Mutations in a nanobody directed at a PadR C-terminal domain-containing protein

The starting design is a 122-residue nanobody that sits against a mostly helical surface of its target, a transcription regulator PadR C-terminal domain-containing protein from Chloroflexota. All structures and binding effects described here are computed, and none has been measured.

Target sequence: MSAVLGKLKQLEKYVTLTGGTSHDPVLELALGKLVSREAIQLERQKARLQAQLEIFEQQYGMNTDVFYARFEQGELGDKMDFIEWAATCEMVGNLEKQLAALGTEKSDLQ

Starting nanobody sequence: QVQLVESGGGLVQAGGSLRLSCAASGLNFFLYTMGWFRQAPGKEREFVAAITSSGSTDYADSVKGRFTISRDNSKNTQYLQMNSLKPEDTAVYYCAAGVFRDARDPSDAVYWGQGTQVTVSS

Predicted complex (target, then binder):
């Protein structure tokens, strides 16, 4: 179990025991800044990988969604570019899941 | 869920050897470049070694000739054989996975393990 998860569970228990009303605005702001900082880092990483996906799409004349479906079905072989393209696609999907988990409260503001 | 789990760290005397392993799950392992980074107390995390999906390797100058990275795709595992260990090799060693176009930049790794301690006594 990571030390970060342990600390988050401690904070959850503390806030729960105080009925969610004993915190001050400084704690709310600090936690929000940590979540926002993490989201910014993940978005930067995702943007770099999406730029690489666009390069592959232009090079091979195929959308990444179509590429990945065909690659998974064994239709394209295992050329080095296709291995990299597939890994990049998987990593973007994982980053999107992480961003969705961090951005639930923020997405409600739009 | 992607997990990278390191093992094989420990205490060893200078001149000794250790073999680190990193078992991966939750990803299509054969697609990824695998790597090792290390961090000594008070220092930035630094590149140690990487191995591409095709088996090409890269090493930091400080470990070249002493360390060997390898992978076994059938076991979803990469290895770092560390020979002729020096006190300056003391660090937490981290397994990493990604598409490292420049393998030396830790910001290009997407997946990280929790780290394993290597301590080399003089």
């Amino acid at each position: 179990m990571s030390a970060v998860l342990g600390k988050l569970k401690q904070l959850e228990k503390y806030v729960t025991l105080t009925g969610g009303t004993s915190h001050d605005p400084v704690l709310e702001l600090a936690l929000g800044k940590l979540v926002s900082r993490e989201a910014i880092q993940l978005e930067r990483q995702k943007a770099r990988l999406q730029a690489q996906l666009e390069i592959f799409e232009q090079q091979y004349g195929m959308n990444t969604d179509v590429f990945y479906a065909r690659f998974e079905q064994g239709e394209l072989g295992d050329k080095m570019d296709f291995i990299e393209w597939a890994a990049t696609c998987e990593m973007v999907g994982n980053l999107e899941k992480q961003l969705a988990a961090l951005g639930t409260e923020k997405s409600d503001l739009q | 869920q992607v997990q990278l789990v390191e093992s094989g760290g420990g205490l060893v005397q200078a001149g000794g050897s250790l073999r680190l392993s990193c078992a991966a799950s939750g990803l299509n392992f054969f697609l990824y470049t695998m790597g090792w980074f290390r961090q000594a107390p008070g220092k930035e995390r630094e590149f140690v070694a990487a191995i591409t999906s095709s088996g090409s390797t890269d090493y930091a100058d400080s470990v070249k000739g002493r360390f060997t990275i390898s992978r076994d795709n059938s076991k979803n595992t990469q290895y770092l054989q560390m020979n002729s260990l020096k006190p300056e090799d003391t660090a937490v060693y981290y397994c990493a996975a990604g598409v490292f176009r420049d393998a030396r930049d830790p910001s290009d790794a997407v997946y990280w393990g929790q780290g394993t301690q290597v301590t080399v006594s003089s």

Residues are numbered sequentially along each chain, without an antibody numbering scheme. The binder's CDR1 lies along the target's Ile83 to Met91 stretch, and CDR2 touches Met80. CDR3 shares that stretch and also reaches target Gln45, Arg48 and Gln52. Each design is compared with the parent sequence, meaning the best one so far. Mutations are always in the binder.

The first design carries Tyr32Val in CDR1, where the tyrosine packs against target Ala87 and Met91 and hydrogen-bonds to Glu90. Predicted affinity is much lower, and the parent sequence stays. No reliable binding pose emerges, probably because valine has neither the ring's reach nor its hydroxyl.

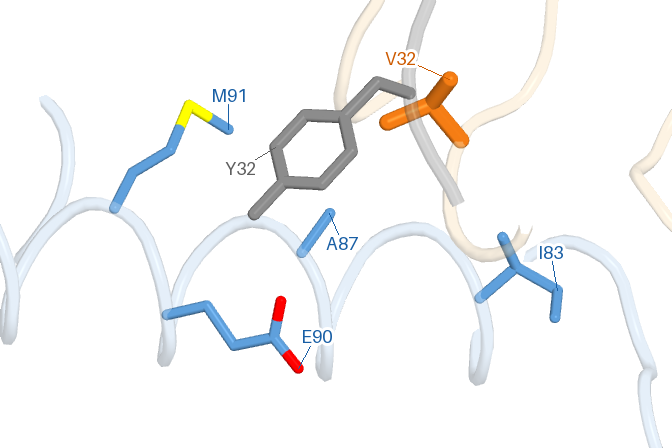
Tyr32Val near target Ala87, Glu90 and Met91, with the old side chain in gray, the new one in orange and target residues in blue. These views use one predicted model apiece and draw its polar contacts as dashes; a bond that most other predictions lack is treated as absent in the text.

Leu31Gly removes the neighboring side chain, which nestles among target Phe71, Ile83, Ala86 and Ala87. This is predicted to be strongly deleterious and is not kept. The model cannot place the binder with confidence, suggesting that this hydrophobic patch needs to be filled.

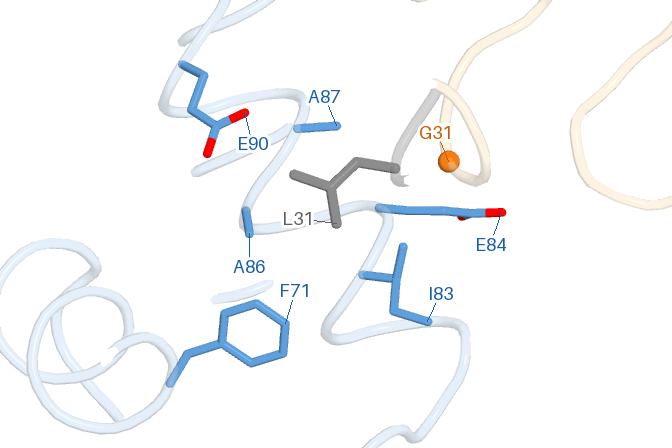
Leu31Gly beside target Phe71, Ile83, Ala86 and Ala87.

Asn28Arg in CDR1 comes with Ala103Ser in CDR3. The asparagine hydrogen-bonds to target Glu90, while the alanine has no lasting contact. Predicted binding is stronger, and this design becomes the parent sequence. Arg28 forms salt bridges with target Glu72 and Glu90 and a hydrogen bond to Tyr68, whereas Ser103 stays clear of the target. Charge pairing is a plausible explanation, although the two mutations are not separated.

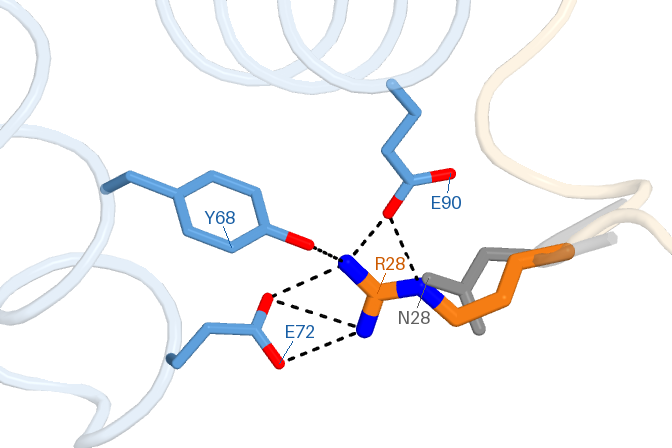
Asn28Arg with target Tyr68, Glu72 and Glu90.

Val110Gln replaces a CDR3 valine resting on target Met91 and Leu95. The design is expected to be a weaker binder and is set aside. Glutamine keeps the Met91 contact and hydrogen-bonds to target Gln45, but loses Leu95. The backbone bond from binder Ala109 to Gln45 and the packing of binder Tyr111 on Asn94 also disappear, which may outweigh the gain in this setting.

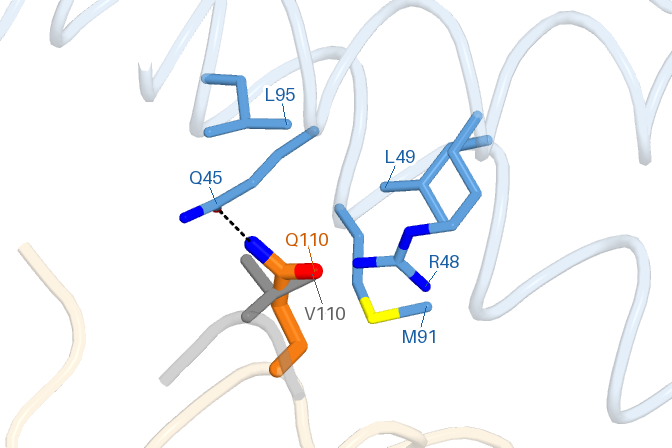
Val110Gln among target Gln45, Met91 and Leu95.

The next design combines Tyr32Ala, Thr52Val, Arg101Lys and Val110Phe. Besides the Tyr32 and Val110 contacts already described, these affect Thr52, which grazes target Met80, and Arg101, which forms salt bridges with Asp81 and Glu84. Predicted affinity is far lower, leaving the parent sequence unchanged. Lys101 only brushes Glu84, and the other three new residues hold no stable contact, so the loss may have several sources.

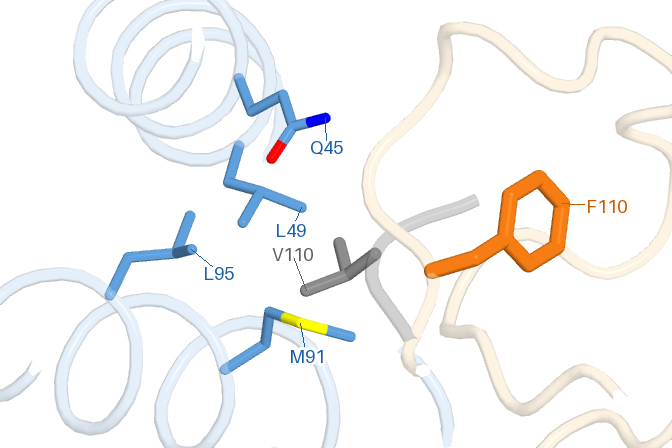
Val110Phe near target Leu49, Met91 and Leu95.

Ser53Tyr enlarges a CDR2 residue in light contact with target Met80 and Ile83. The mutation is predicted to be neutral and is not adopted. Tyrosine packs on both residues and hydrogen-bonds to the Met80 backbone. There appears to be room for a ring, but the contacts do not explain why it brings no benefit.

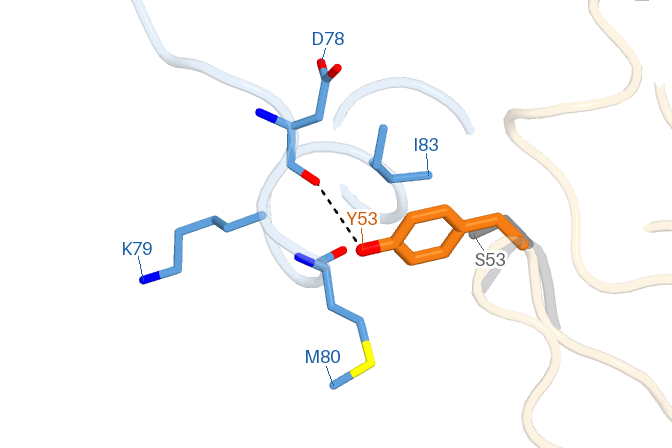
Ser53Tyr beside target Met80 and Ile83.

Tyr111Leu alters a CDR3 residue lying against target Met91 and Asn94. It is predicted to be beneficial and enters the parent sequence. Leucine retains only Met91, and binder Val110 leaves Leu95, but binder Val99 gains packing on Ala87 and Thr88, and Phe100 on Gln52. The smaller side chain may let CDR3 settle more favorably.

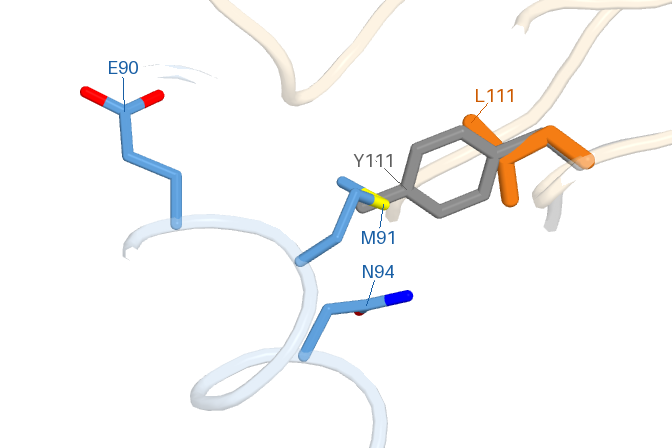
Tyr111Leu with target Met91 and Asn94.

Leu31Pro and Val99Arg change the leucine on the target's Phe71 patch and the valine on Ala87, Thr88 and Met91. Predicted binding is much weaker, and neither is retained. The pose is unresolved. Proline could distort CDR1, and arginine may be too large and polar for the valine's place.

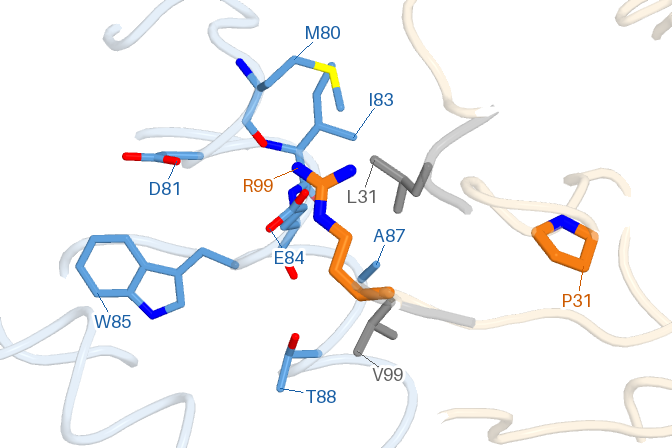
Leu31Pro and Val99Arg overlaid on the parent pose, near target Ile83, Glu84, Ala87 and Thr88.

Another design joins Tyr32Lys, Phe100His, Arg101Gln and Ser107Thr. In the parent sequence, Tyr32 covers target Ala87 and Met91, Phe100 touches Leu49 and Gln52, Arg101 engages Met80, Asp81 and Glu84, and Ser107 makes a backbone hydrogen bond with Arg48. The combination is predicted to be strongly deleterious and is dropped. No dependable pose results, perhaps because hydrophobic packing and charge pairing are both disrupted.

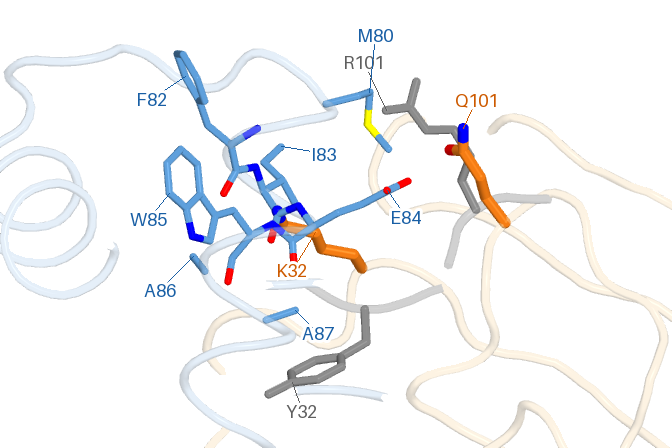
Tyr32Lys and Arg101Gln overlaid on the parent pose, near target Met80, Glu84 and Ala87.

Arg28Ile, Tyr32Phe, Arg101Lys and Leu111Asn together replace both arginines that pair with target acids and two residues packing on Met91. The design is expected to be a far weaker binder and is discarded. Its placement is uncertain, so the result cannot show whether a conservative change such as Tyr32Phe would be tolerated alone.

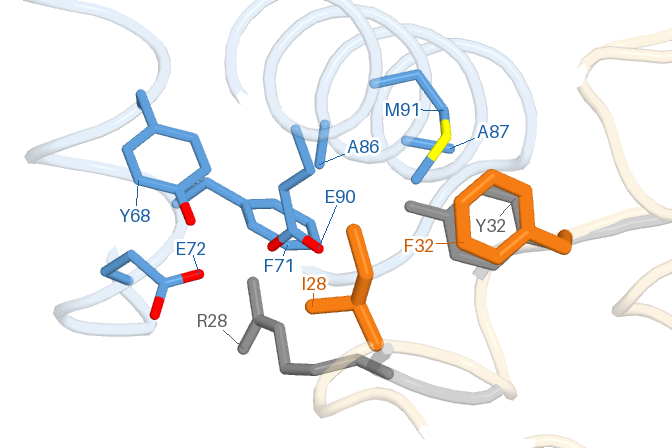
Arg28Ile and Tyr32Phe overlaid on the parent pose, near target Glu72, Glu90 and Met91.

Leu31Pro is then paired with Val99Phe, again changing the two residues that share target Ala87. Predicted affinity is much lower, and the parent sequence stands. No convincing pose is found. Phenylalanine might crowd the helix, but the proline alone could account for the loss.

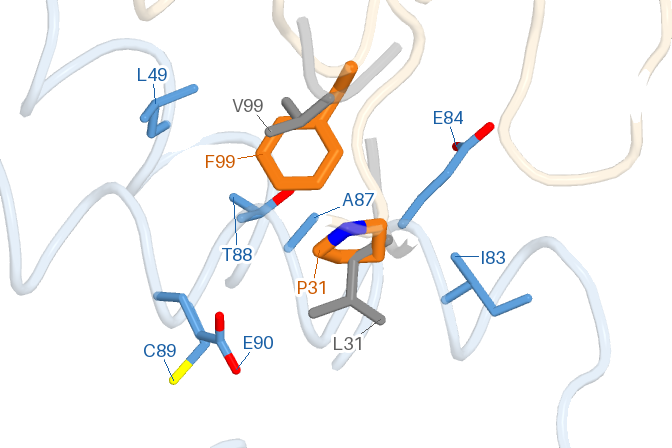
Leu31Pro and Val99Phe overlaid on the parent pose, near target Ile83, Ala87 and Thr88.

Leu31Gly, Ser54Gly, Phe100Tyr and Val110Gly are introduced together. Leu31 fills its hydrophobic patch, Ser54 skims target Met80, Phe100 packs on Leu49 and Gln52, and Val110 now rests on Leu49 and Met91. Predicted binding is far weaker, so none is kept. The binder shifts, the new residues make glancing contacts at most, and binder Arg101 loses its salt bridge with Asp81. Three glycines probably remove too much packing and loosen the loops.

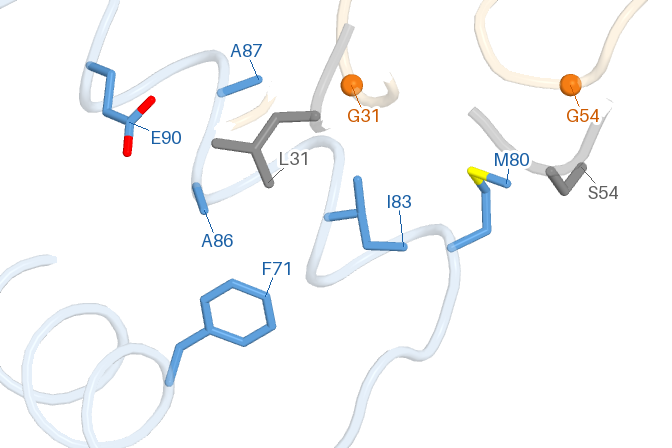
Leu31Gly and Ser54Gly near target Phe71, Met80, Ile83 and Ala87.

Leu31Phe, Tyr32Val, Val99His and Leu111Ser alter four residues that collectively cover target Phe71, Ile83, Ala87 and Met91. This set is predicted to be highly deleterious and is not carried forward. The model settles on no clear pose. Tyr32Val has that effect by itself, so little can be inferred about the others.

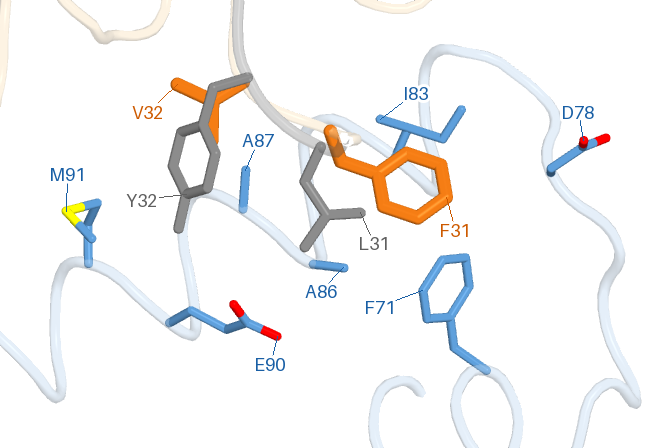
Leu31Phe and Tyr32Val overlaid on the parent pose, near target Phe71, Ala87 and Met91.

Leu31Val shortens the side chain on the Phe71 patch, and the accompanying Ser53Thr adds a methyl group to a residue grazing target Met80 and Ile83. Predicted affinity is far lower, and the parent sequence remains. Val31 reaches Ile83 and Ala87 but not Phe71 or Ala86, Thr53 packs on Ile83, and binder Arg101 loses some contact with Glu84. Leucine's length may matter as well as its hydrophobicity.

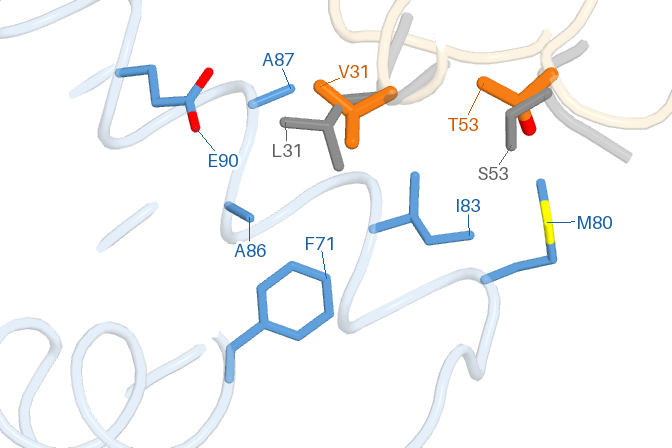
Leu31Val and Ser53Thr with target Phe71, Met80, Ile83 and Ala87.

Leu31Pro next appears with Asp108Gly, replacing both the leucine on the hydrophobic patch and a CDR3 aspartate that forms a salt bridge with target Arg48. The design is expected to be a much weaker binder and is rejected. As in the earlier designs containing this proline, no trustworthy pose emerges, leaving the value of the salt bridge unknown.

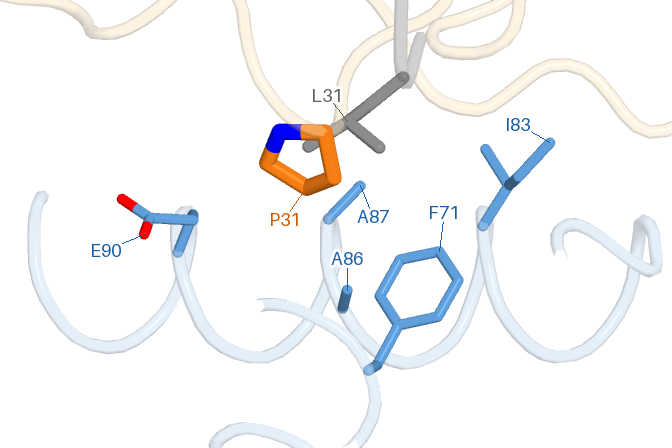
Leu31Pro beside target Phe71, Ile83, Ala86 and Ala87.

Arg28Thr, Phe30Tyr, Asp58Glu and Val110Gln form the following design. Arg28 pairs with target Glu72 and Glu90, Phe30 brushes Ile83, Asp58 has no persistent contact, and Val110 packs on Leu49 and Met91. Predicted affinity is higher, and all four join the parent sequence. Thr28 hydrogen-bonds to Glu90 through both side chain and backbone, Tyr30 lightly touches Phe71 and Ile83, Glu58 stays out of contact, and Gln110 preserves the valine's packing. Binder Tyr32 also gains packing on Glu90, so a closer fit there may compensate for the lost salt bridges. No single mutation can be credited, and Val110Gln, earlier predicted to be deleterious alone, is either context-dependent or offset by the others.

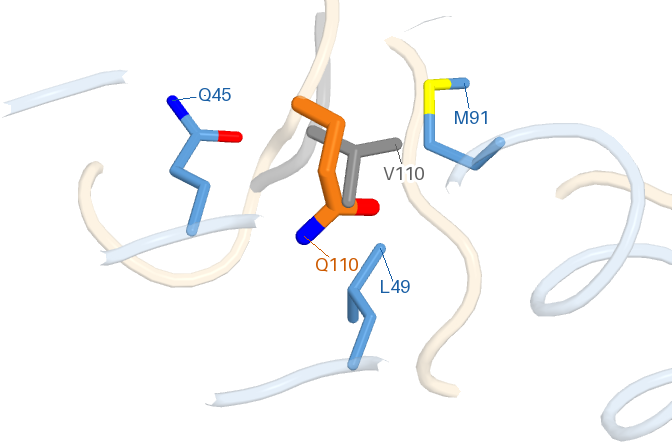
Val110Gln with target Gln45, Leu49 and Met91.

Ser53Asp puts a negative charge on the CDR2 residue that skims target Met80 and Ile83. Predicted binding is much weaker, and the serine stays. The binder has no well-defined pose. Since tyrosine was tolerated here, charge is a likelier cause than size: a carboxylate would face nonpolar residues on a stretch that also carries target Asp81 and Glu84.

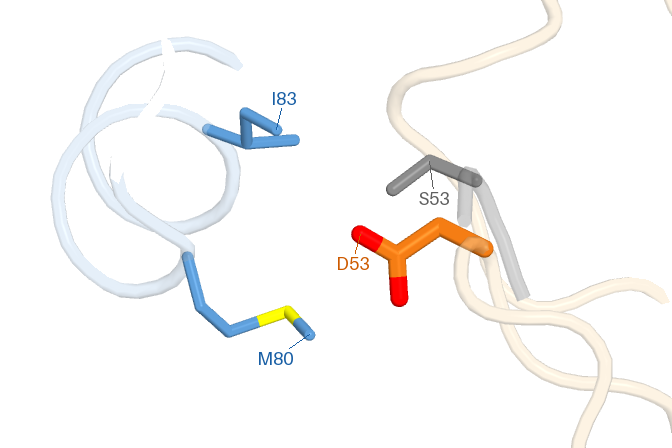
Ser53Asp beside target Met80 and Ile83.

Thr28Ser removes a methyl group from the residue hydrogen-bonded to target Glu90. The mutation is predicted to be deleterious and is not retained. Serine keeps both bonds, so the local contacts do not explain the result. Elsewhere, binder Val99 leaves Thr88 and Met91, and binder Arg101 approaches the like-charged target Arg48, suggesting a less favorable seating of CDR3.

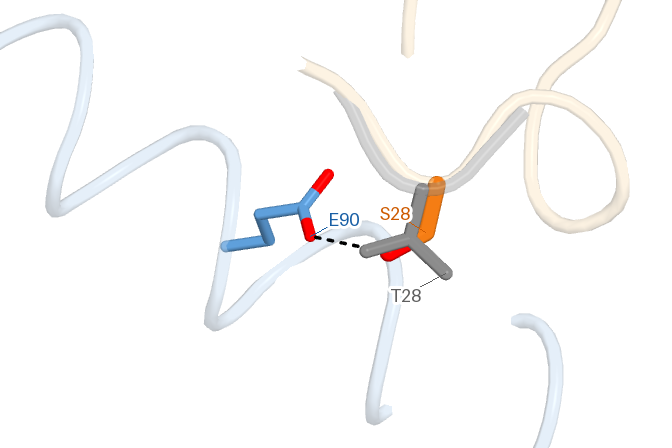
Thr28Ser with target Glu90.

The best design overall carries Asn28Thr, Phe30Tyr, Asp58Glu, Ala103Ser, Val110Gln and Tyr111Leu relative to the start. Its interface is modelled with confidence, and its predicted binding is far stronger than that of the starting design.

Final nanobody sequence: QVQLVESGGGLVQAGGSLRLSCAASGLTFYLYTMGWFRQAPGKEREFVAAITSSGSTEYADSVKGRFTISRDNSKNTQYLQMNSLKPEDTAVYYCAAGVFRDSRDPSDAQLWGQGTQVTVSS

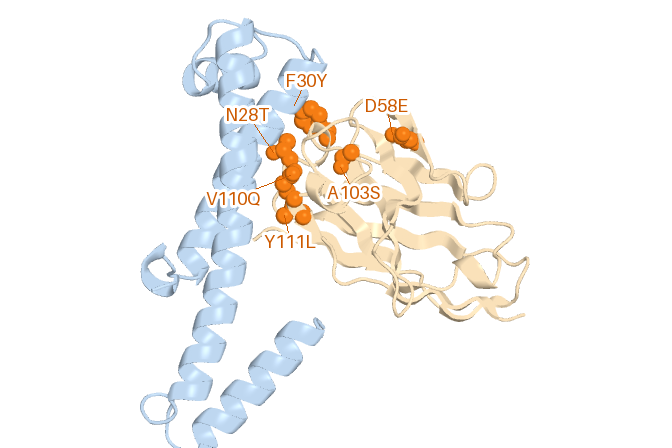
The whole final complex, with the target in pale blue, the binder in pale orange and side chains that differ from the start as orange spheres.

Against this target, the predictions favor hydrophobic coverage of the helix bearing Ile83, Ala87 and Met91, flanked by polar contacts. The clearest preferences in the binder are leucine at 31, reaching target Phe71, and tyrosine at 32, combining packing with a hydrogen bond to Glu90. Position 28 suits a hydrogen-bond donor for Glu90, with threonine favored over serine, and position 111 favors leucine over tyrosine against Met91. Binder Val99 and Phe100 add packing, while Arg101 pairs with target Asp81 and Glu84 and Asp108 with Arg48, although none of these four was mutated alone. Position 110 can cover target Leu49 and Met91 with valine or, in a suitable background, glutamine. The predictions argue against shortening the side chains at 31 and 32, against designs with proline at 31, and against a negative charge at 53.